The starting design is a 74-residue minibinder, and it lies along an exposed strand of its target, a Streptomyces protein of the nucleotidyl transferase AbiEii/AbiGii toxin family.

Target sequence: MNVTDPASGTQSKVELVAEFHHHTPVESDLGPVLHRDDVAAGKTSALFTRAEVRDAIDVAGLLKVGYTREQLMELAAQNDAGFDRRMFADSLGRIQRYTDKQFAAYDVTPEEAAAIRGTLADWQQQLL

Starting design: MKEPYFRLEFELKDAKGNYLAPLDVGLIPGPDGKTVIALSEEEKEKMAKLTDSEKEFVLRVAKMVAEELDKAFQ

Predicted structure:
């Protein structure tokens, strides 16, 4: 769904995704705070089930901040009883079909896109 | 303990269509059963970089979706 604020002209594609959390969110001045592992689980599950460009970008970012491939798969499996490493390898493979232009829509350079595709391709090969 | 919630995904752009950020907002059950907004620390940092009107837009959309979820599950 695409939404635009007529007053400011700010716009966004907006999507709703069903998720689970395993940690009680912590109260803060800005409301409850989701645990980083619960966010990571949801992003990895989206790569597994949806395999869209943003899912690849999100999961590659999790690897950069210190999550391991095994940690991410374990987190996704906690949220999705259907999680399967062979099926996840297929999802990683589907990412290879996206073009640099499709990554550029997220302000990702061709060099960054190649790094993301290379990382996920290496992960796929590890699971095969 | 596994509890359900919703992730509301934004692909935020300015008025000229320039990409600003991917932003994710959690919608969790609150203490009274009404849906409340939950942000990770990373999303709080992204929110802090937005203009006041961009923040208001995100929060307004998230509140509207939270209210629709409450109607659907009441």
């Amino acid at each position: 769904m695409n939404v635009t604020d007529p007053a400011s002209g700010t716009q966004s594609k907006v999507e709703l995704v069903a998720e689970f959390h395993h940690h009680t969110p912590v109260e803060s001045d800005l409301g409850p705070v989701l645990h980083r592992d619960d966010v990571a689980a949801g992003k990895t599950s989206a790569l597994f089930t949806r395999a869209e460009v943003r899912d690849a970008i999100d999961v590659a970012g999790l690897l950069k901040v210190g999550y391991t491939r095994e940690q991410l798969m374990e987190l996704a499996a906690q949220n999705d009883a259907g999680f399967d490493r062979r099926m996840f390898a297929d999802s990683l493979g589907r990412i290879q079909r996206y073009t640099d232009k499709q990554f550029a829509a997220y302000d990702v350079t061709p060099e960054e896109a190649a790094a993301i595709r290379g990382t996920l391709a290496d992960w796929q090969q590890q699971l095969l | 303990m596994k509890e359900p919630y919703f992730r509301l995904e934004f692909e935020l752009k300015d008025a000229k269509g320039n990409y600003l950020a991917p932003l994710d907002v959690g919608l969790i059950p609150g203490p009274d059963g009404k849906t409340v907004i939950a942000l990770s620390e990373e999303e709080k940092e992204k929110m802090a970089k937005l203009t006041d009107s961009e923040k208001e837009f995100v929060l307004r959309v998230a509140k509207m979706v939270a209210e629709e979820l409450d109607k659907a599950f009441q």

The binder's first strand pairs backbone to backbone with the target's strand from Gln11 to His21. Binder Phe6, Leu8 and Phe10, with Val61 and Val65 from the second helix, cover the target's Val14, Leu16 and Ala18. Further along, binder Leu39 hydrogen-bonds to the backbone of target Pro32 and Leu34. Every structure and binding outcome here is computed; none is measured.

Each design alters the parent sequence, meaning the best one so far. Substitutions always refer to the binder.

Met1 only grazes the target's His21 and His22. True or false: Met1His costs the binder some predicted binding.

Prediction: False; binding is retained, and the parent sequence stays. Histidine merely brushes target His22, so this terminal position probably contributes little.

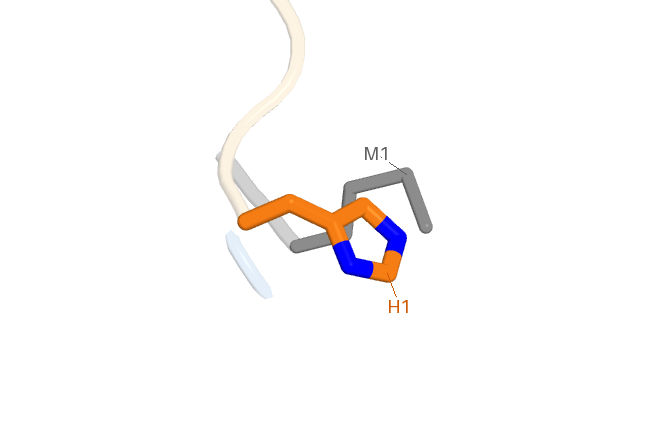
Met1His, with the old side chain gray and the new one orange; target residues, blue in these close-ups, are too distant to be drawn here. Each close-up shows one of several predicted models, with close polar atoms joined by dashes; the text goes by what most predictions agree on, which may be fewer bonds.

Ala15 rests on the target's Gly9, and Tyr19 on its Tyr106 and Asp107. Does Ala15Pro with Tyr19Phe leave modelled binding better or worse?

Prediction: Better, and this design becomes the parent sequence. Pro15 keeps the Gly9 contact and adds a backbone hydrogen bond to target Gln11, while Phe19 stays on Tyr106. Binder Leu12 loses touch with target Thr10. Proline may steady the loop, but either substitution could be responsible.

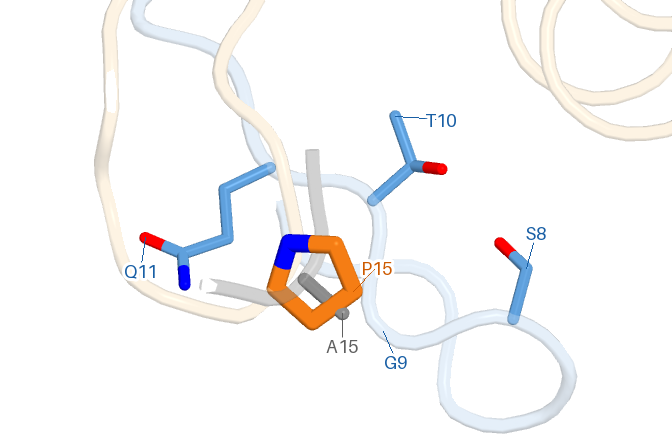
Ala15Pro beside target Ser8, Gly9, Thr10 and Gln11.

Leu8 sits against the target's Val14 and Leu16. Is the Leu8Tyr variant expected to be a stronger binder?

Prediction: No, it is far weaker, and no reliable bound arrangement emerges. There are no new contacts to interpret, but a bulky ring with a polar tip plausibly fits badly in this hydrophobic space.

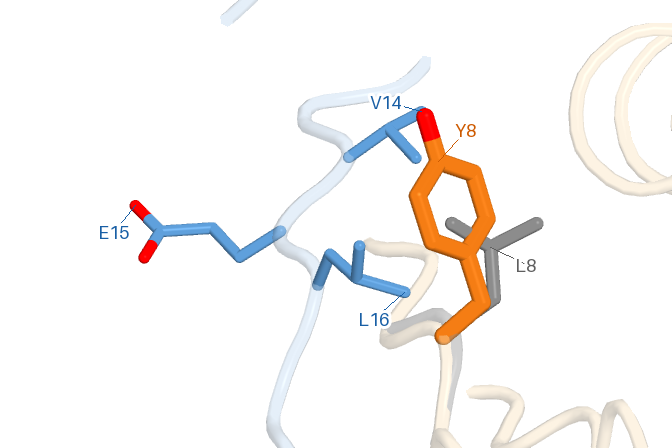
Leu8Tyr with target Val14, Glu15 and Leu16.

Ser40 skims the target's Val33, Leu34 and Val39, while Ala72 has no lasting contact. Any predicted benefit from Ser40Tyr with Ala72Leu?

Prediction: No benefit, no harm, and neither is kept. Tyr40 settles on Leu34 and Val39, and Leu72 stays clear of the target. Binder Lys44 loses its hydrogen bond to target Ser28, so gains and losses may cancel.

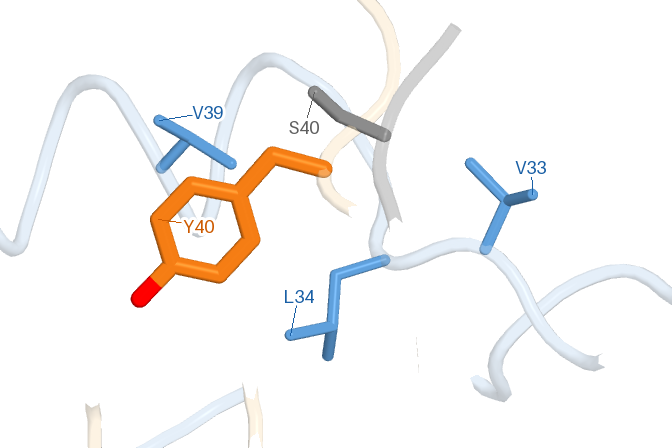
Ser40Tyr near target Val33, Leu34 and Val39.

Pro22, in the binder's second strand, hardly reaches the target's Arg54. True or false: Pro22Asn reduces modelled binding.

Prediction: False; it gains binding and becomes the parent sequence. Asn22 lies against target Arg54 and Tyr106, and binder Phe57 trades target Gln11 for Thr4. An amide likely suits these polar neighbours, and removing proline may also relax the strand.

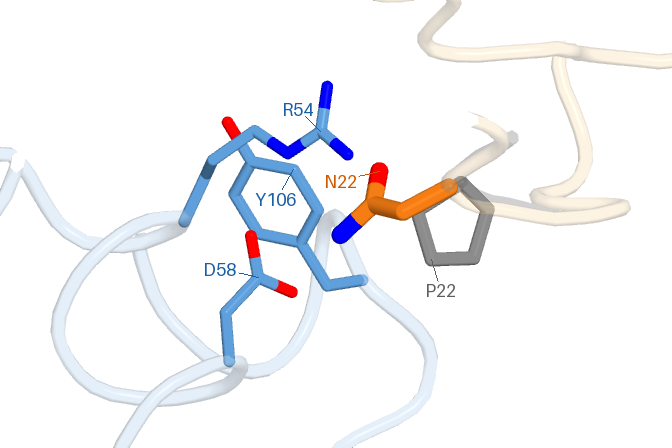
Pro22Asn with target Arg54, Asp58 and Tyr106.

Lys2 leans on the target's Phe20 and His22; Glu56 makes no consistent contact. Tell me whether Lys2Pro with Glu56Ser leaves predicted binding better or worse.

Prediction: Neither; it looks about equal, so the parent sequence stands. Pro2 touches the same residues and Ser56 remains away from the target, suggesting that neither original charge is essential.

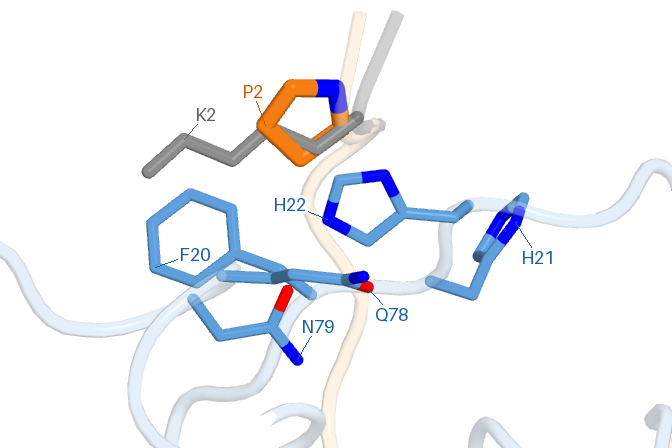
Lys2Pro with target Phe20, His21, His22, Gln78 and Asn79.

Consider Leu8 again, against target Val14 and Leu16. Is Leu8Asn a stronger binder in the model?

Prediction: No, it is weaker. Asn8 keeps Leu16 and hydrogen-bonds to the backbone of target Glu15, but lets go of Val14. Taken with tyrosine, this suggests the site prefers a medium-sized hydrophobic side chain, which a new hydrogen bond cannot replace.

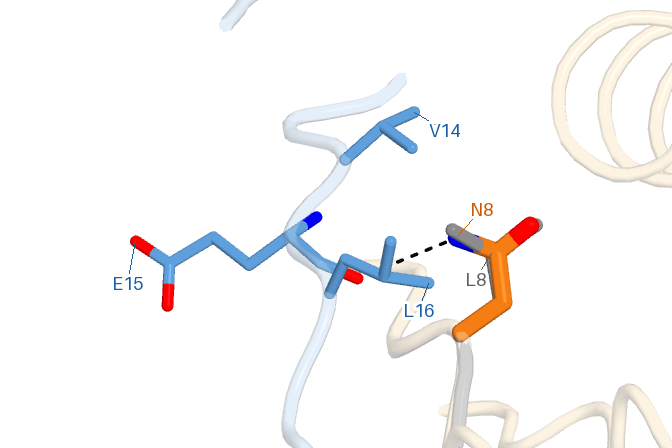
Leu8Asn with target Val14, Glu15 and Leu16.

Lys2 lies on target Phe20 and His22, and Ser40 lightly meets target Val33, Leu34 and Val39. Any computed benefit from Lys2Pro with Ser40Gly?

Prediction: None; the pair is a liability. Both positions keep their contacts, but binder Ile28 leaves target Pro32 and binder Ala38 leaves target Leu34. Since Pro2 is tolerated in an earlier design, suspicion falls on glycine.

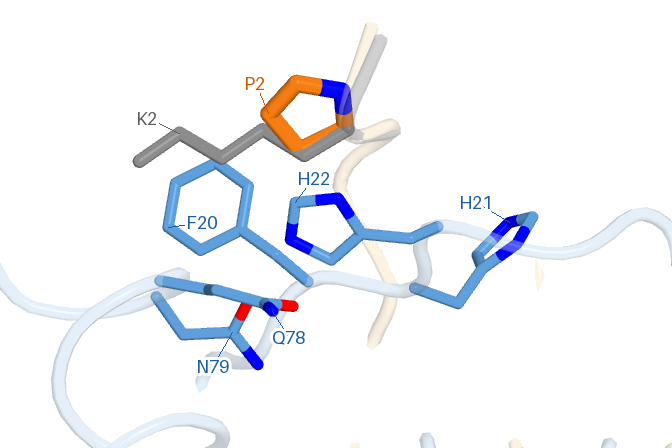
Lys2Pro near target Phe20, His21, His22, Gln78 and Asn79.

Phe6 covers the target's Leu16 and Ala18, and Glu42 forms a salt bridge with its Arg36. True or false: Phe6Tyr with Glu42Gln costs predicted binding.

Prediction: True, binding is lost. Tyr6 keeps the same partners, while neutral Gln42 no longer holds the target. The missing salt bridge could explain this, as could a hydroxyl in nonpolar surroundings; the design cannot separate them.

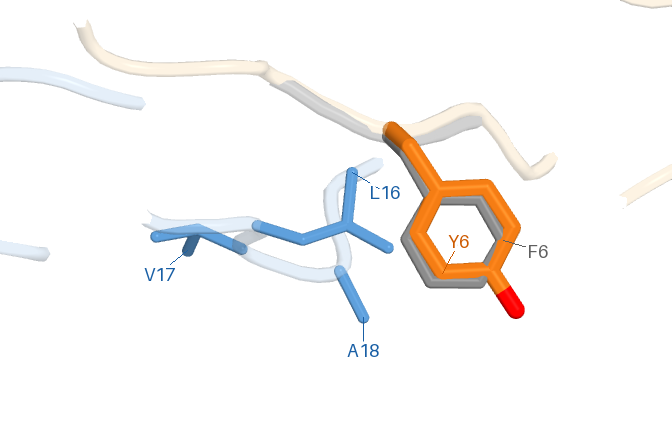
Phe6Tyr with target Leu16, Val17 and Ala18.

Now take Ser40 alone, at the fringe of target Val33, Leu34 and Val39. Does Ser40Gly leave modelled binding better or worse than the parent sequence?

Prediction: Worse. Binder Ile28 and Ala38 lose the same contacts as before, and binder Leu39 loses its backbone bond to target Pro32. Serine and tyrosine both serve here, so glycine's flexibility probably loosens the loop.

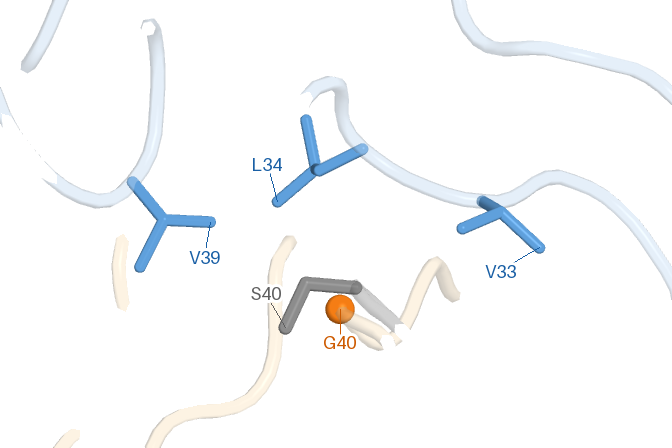
Ser40Gly near target Val33, Leu34 and Val39.

Glu3 touches the target's His21 and pairs with its backbone; Phe19, in the current parent sequence, touches target Tyr106 and Asp107. Is Glu3Lys with Phe19Arg predicted to bind more strongly?

Prediction: No, much more weakly. Arg19 stays on Tyr106 and forms a salt bridge with Asp107, but Lys3 disengages, and binder Pro4 and Tyr5 come off target Phe20. The start of the strand appears to peel away, though both substitutions may contribute.

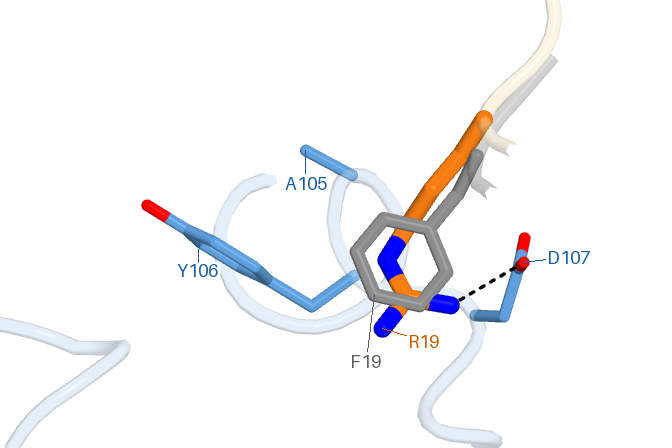
Phe19Arg with target Ala105, Tyr106 and Asp107.

Thr51 sits in a loop with no regular target contact. Any predicted benefit from Thr51Ser?

Prediction: Neither benefit nor harm, and the parent sequence is unchanged. Serine also stays off the target, and the lost methyl group seems unimportant.

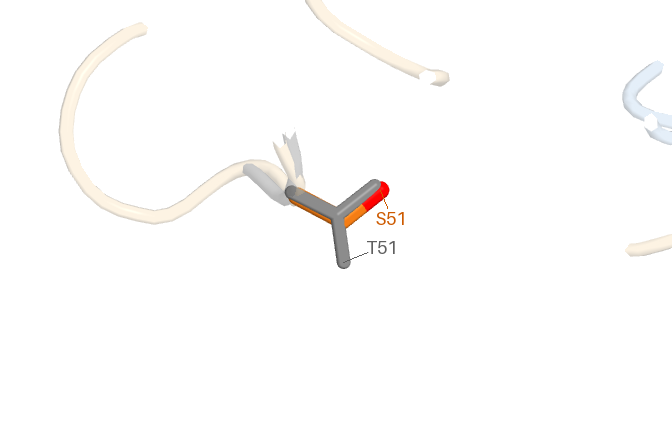
Thr51Ser, with no target residue near enough to draw.

Phe6 and Leu8 together cover the target's Val14, Leu16 and Ala18. True or false: Phe6Ile with Leu8Arg weakens computed binding.

Prediction: True, severely, and the binder finds no dependable placement. A long, charged arginine in the hydrophobic patch is a likely cause, consistent with the other replacements of Leu8, but isoleucine's share is unknown.

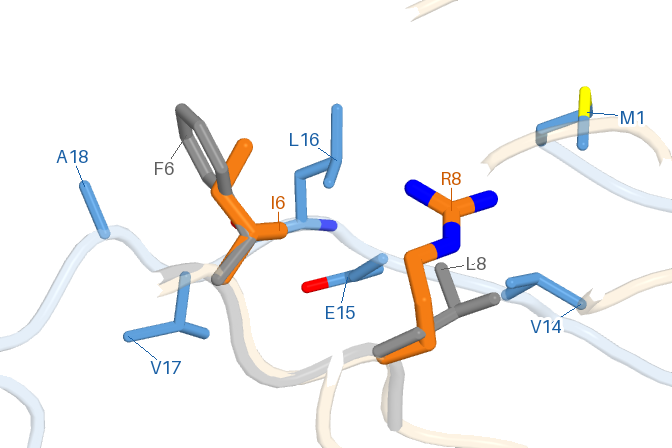
Phe6Ile and Leu8Arg with target Val14, Glu15, Leu16, Val17 and Ala18.

Return to Phe19, against target Tyr106 and Asp107. Tell me whether Phe19Arg alone leaves predicted binding better or worse.

Prediction: Worse. Arginine touches both residues and makes the salt bridge to Asp107, so the contacts do not explain the loss. An aromatic ring may simply suit Tyr106 better. The drop is smaller than with Glu3Lys included, which suggests that lysine adds its own cost.

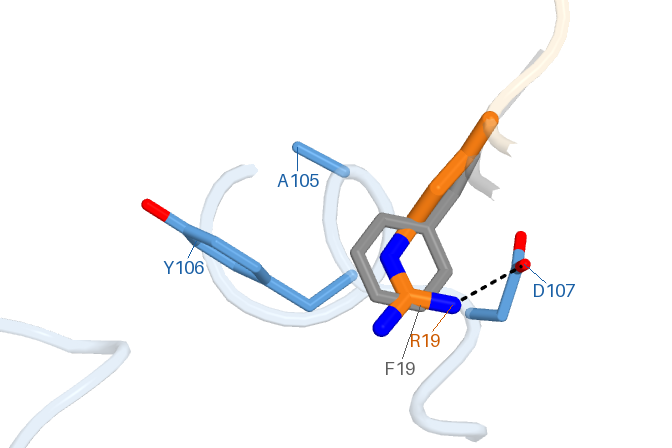
Phe19Arg beside target Ala105, Tyr106 and Asp107.

Pro4 rests on the target's Phe20, and Glu41, in the binder's first helix, on its Val33. Is Pro4Arg with Glu41Gly a stronger binder in the model?

Prediction: No, a far weaker one. Arg4 still meets Phe20, while Gly41 scarcely reaches Val33. So small a change in contacts hardly accounts for the drop. Both substitutions add backbone freedom, which may matter, but neither is tested alone.

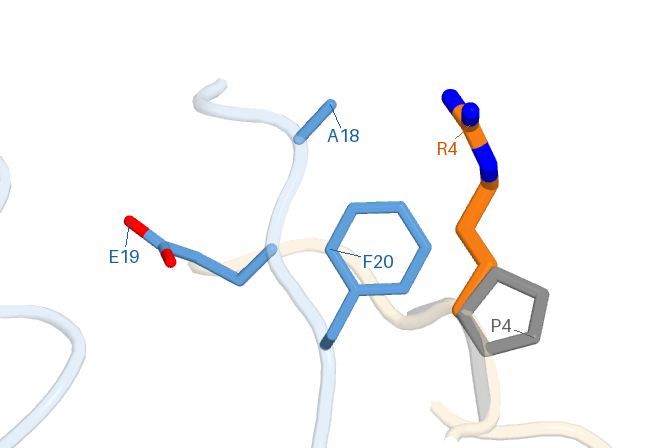
Pro4Arg with target Ala18, Glu19 and Phe20.

Glu3 pairs with target His21, and Leu39 with the backbone of target Pro32 and Leu34. Any expected benefit from Glu3Lys with Leu39Ala?

Prediction: None; binding suffers. Ala39 keeps only the bond to Leu34. Lys3 again disengages, and binder Lys2 and Pro4 leave target Phe20. Fraying in both Lys3 designs points toward that substitution, although alanine may also hurt.

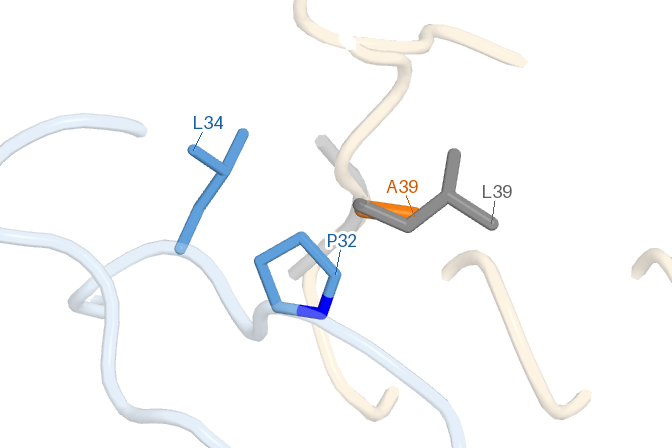
Leu39Ala with target Pro32 and Leu34.

Glu11 bonds to the target's strand at Ser12 and Lys13, and also hydrogen-bonds to its Tyr106. Asp24 makes salt bridges with target Lys43 and Arg54, close to target Asp58. True or false: Glu11Arg with Asp24Glu costs modelled binding.

Prediction: True, binding falls. Arg11 keeps the strand bonds but trades the Tyr106 hydrogen bond for one to the backbone of target Ala105. Glu24 loses the salt bridges yet remains near the like-charged Asp58. The acid's reach may matter, though the blame cannot be divided.

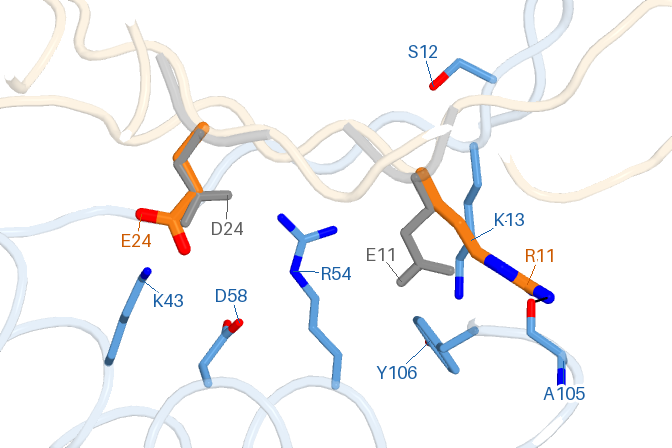
Glu11Arg and Asp24Glu with target Ser12, Lys13, Lys43, Arg54, Asp58, Ala105 and Tyr106.

Glu9 pairs with target Glu15, touches target Val17 and Arg54, and forms a salt bridge with target Arg50, while lying near the negative charges of Glu15 and target Asp55. Does Glu9Lys leave predicted binding better or worse?

Prediction: Neither; it is about equal and is not kept. Lys9 preserves the backbone pairing and packing, but now faces like charges at Arg50 and Arg54. In such mixed surroundings, either charge probably meets both attraction and repulsion.

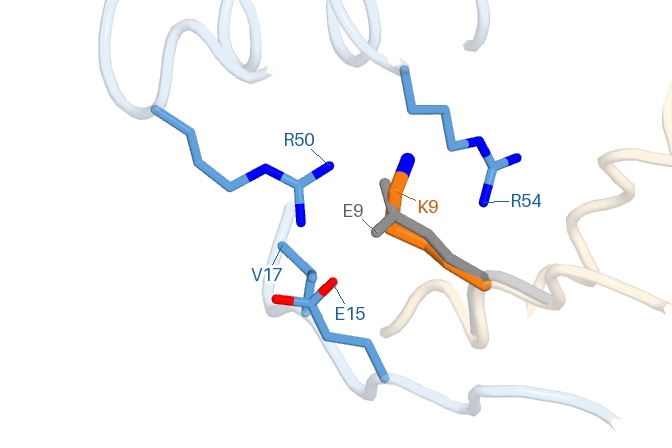
Glu9Lys with target Glu15, Val17, Arg50 and Arg54.

The best design overall carries Ala15Pro, Tyr19Phe and Pro22Asn. It is predicted to bind far better than the starting design, with a confidently modelled interface.

Final design: MKEPYFRLEFELKDPKGNFLANLDVGLIPGPDGKTVIALSEEEKEKMAKLTDSEKEFVLRVAKMVAEELDKAFQ

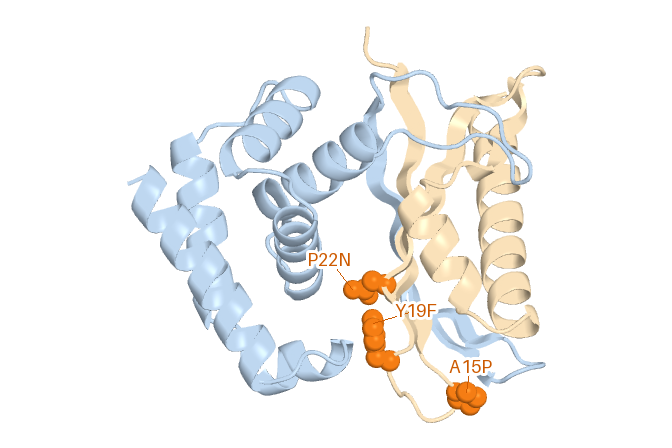
The final complex, with the target pale blue, the binder pale orange and the side chains that differ from the start as orange spheres.

So what does this target want? The predictions favor a binder strand paired along target Gln11 to His21, with hydrophobic cover for target Val14, Leu16 and Ala18. Binder Leu8 is the clearest requirement, since both a larger ring and a small amide fare worse there. Phe6 beside it and Glu3 and Pro4 at the strand's start are worth keeping, though that evidence comes from paired substitutions.

Near target Tyr106 and Arg54, the predictions favor phenylalanine over arginine at binder position 19 and asparagine over proline at 22. Pro15, gained together with Phe19, suits the loop by target Gly9. The better designs also retain binder Glu11 at target Tyr106, Asp24 at target Lys43 and Arg54, and Glu42 at target Arg36, along with Leu39 and Glu41 against the target's Pro32 to Leu34 loop.

Binder positions 1, 2, 9, 51, 56 and 72 tolerate the substitutions tried. The predictions argue against polar or bulky residues at 8, glycine at 40 and probably lysine at 3, and against assuming that an added hydrogen bond or salt bridge makes a better binder.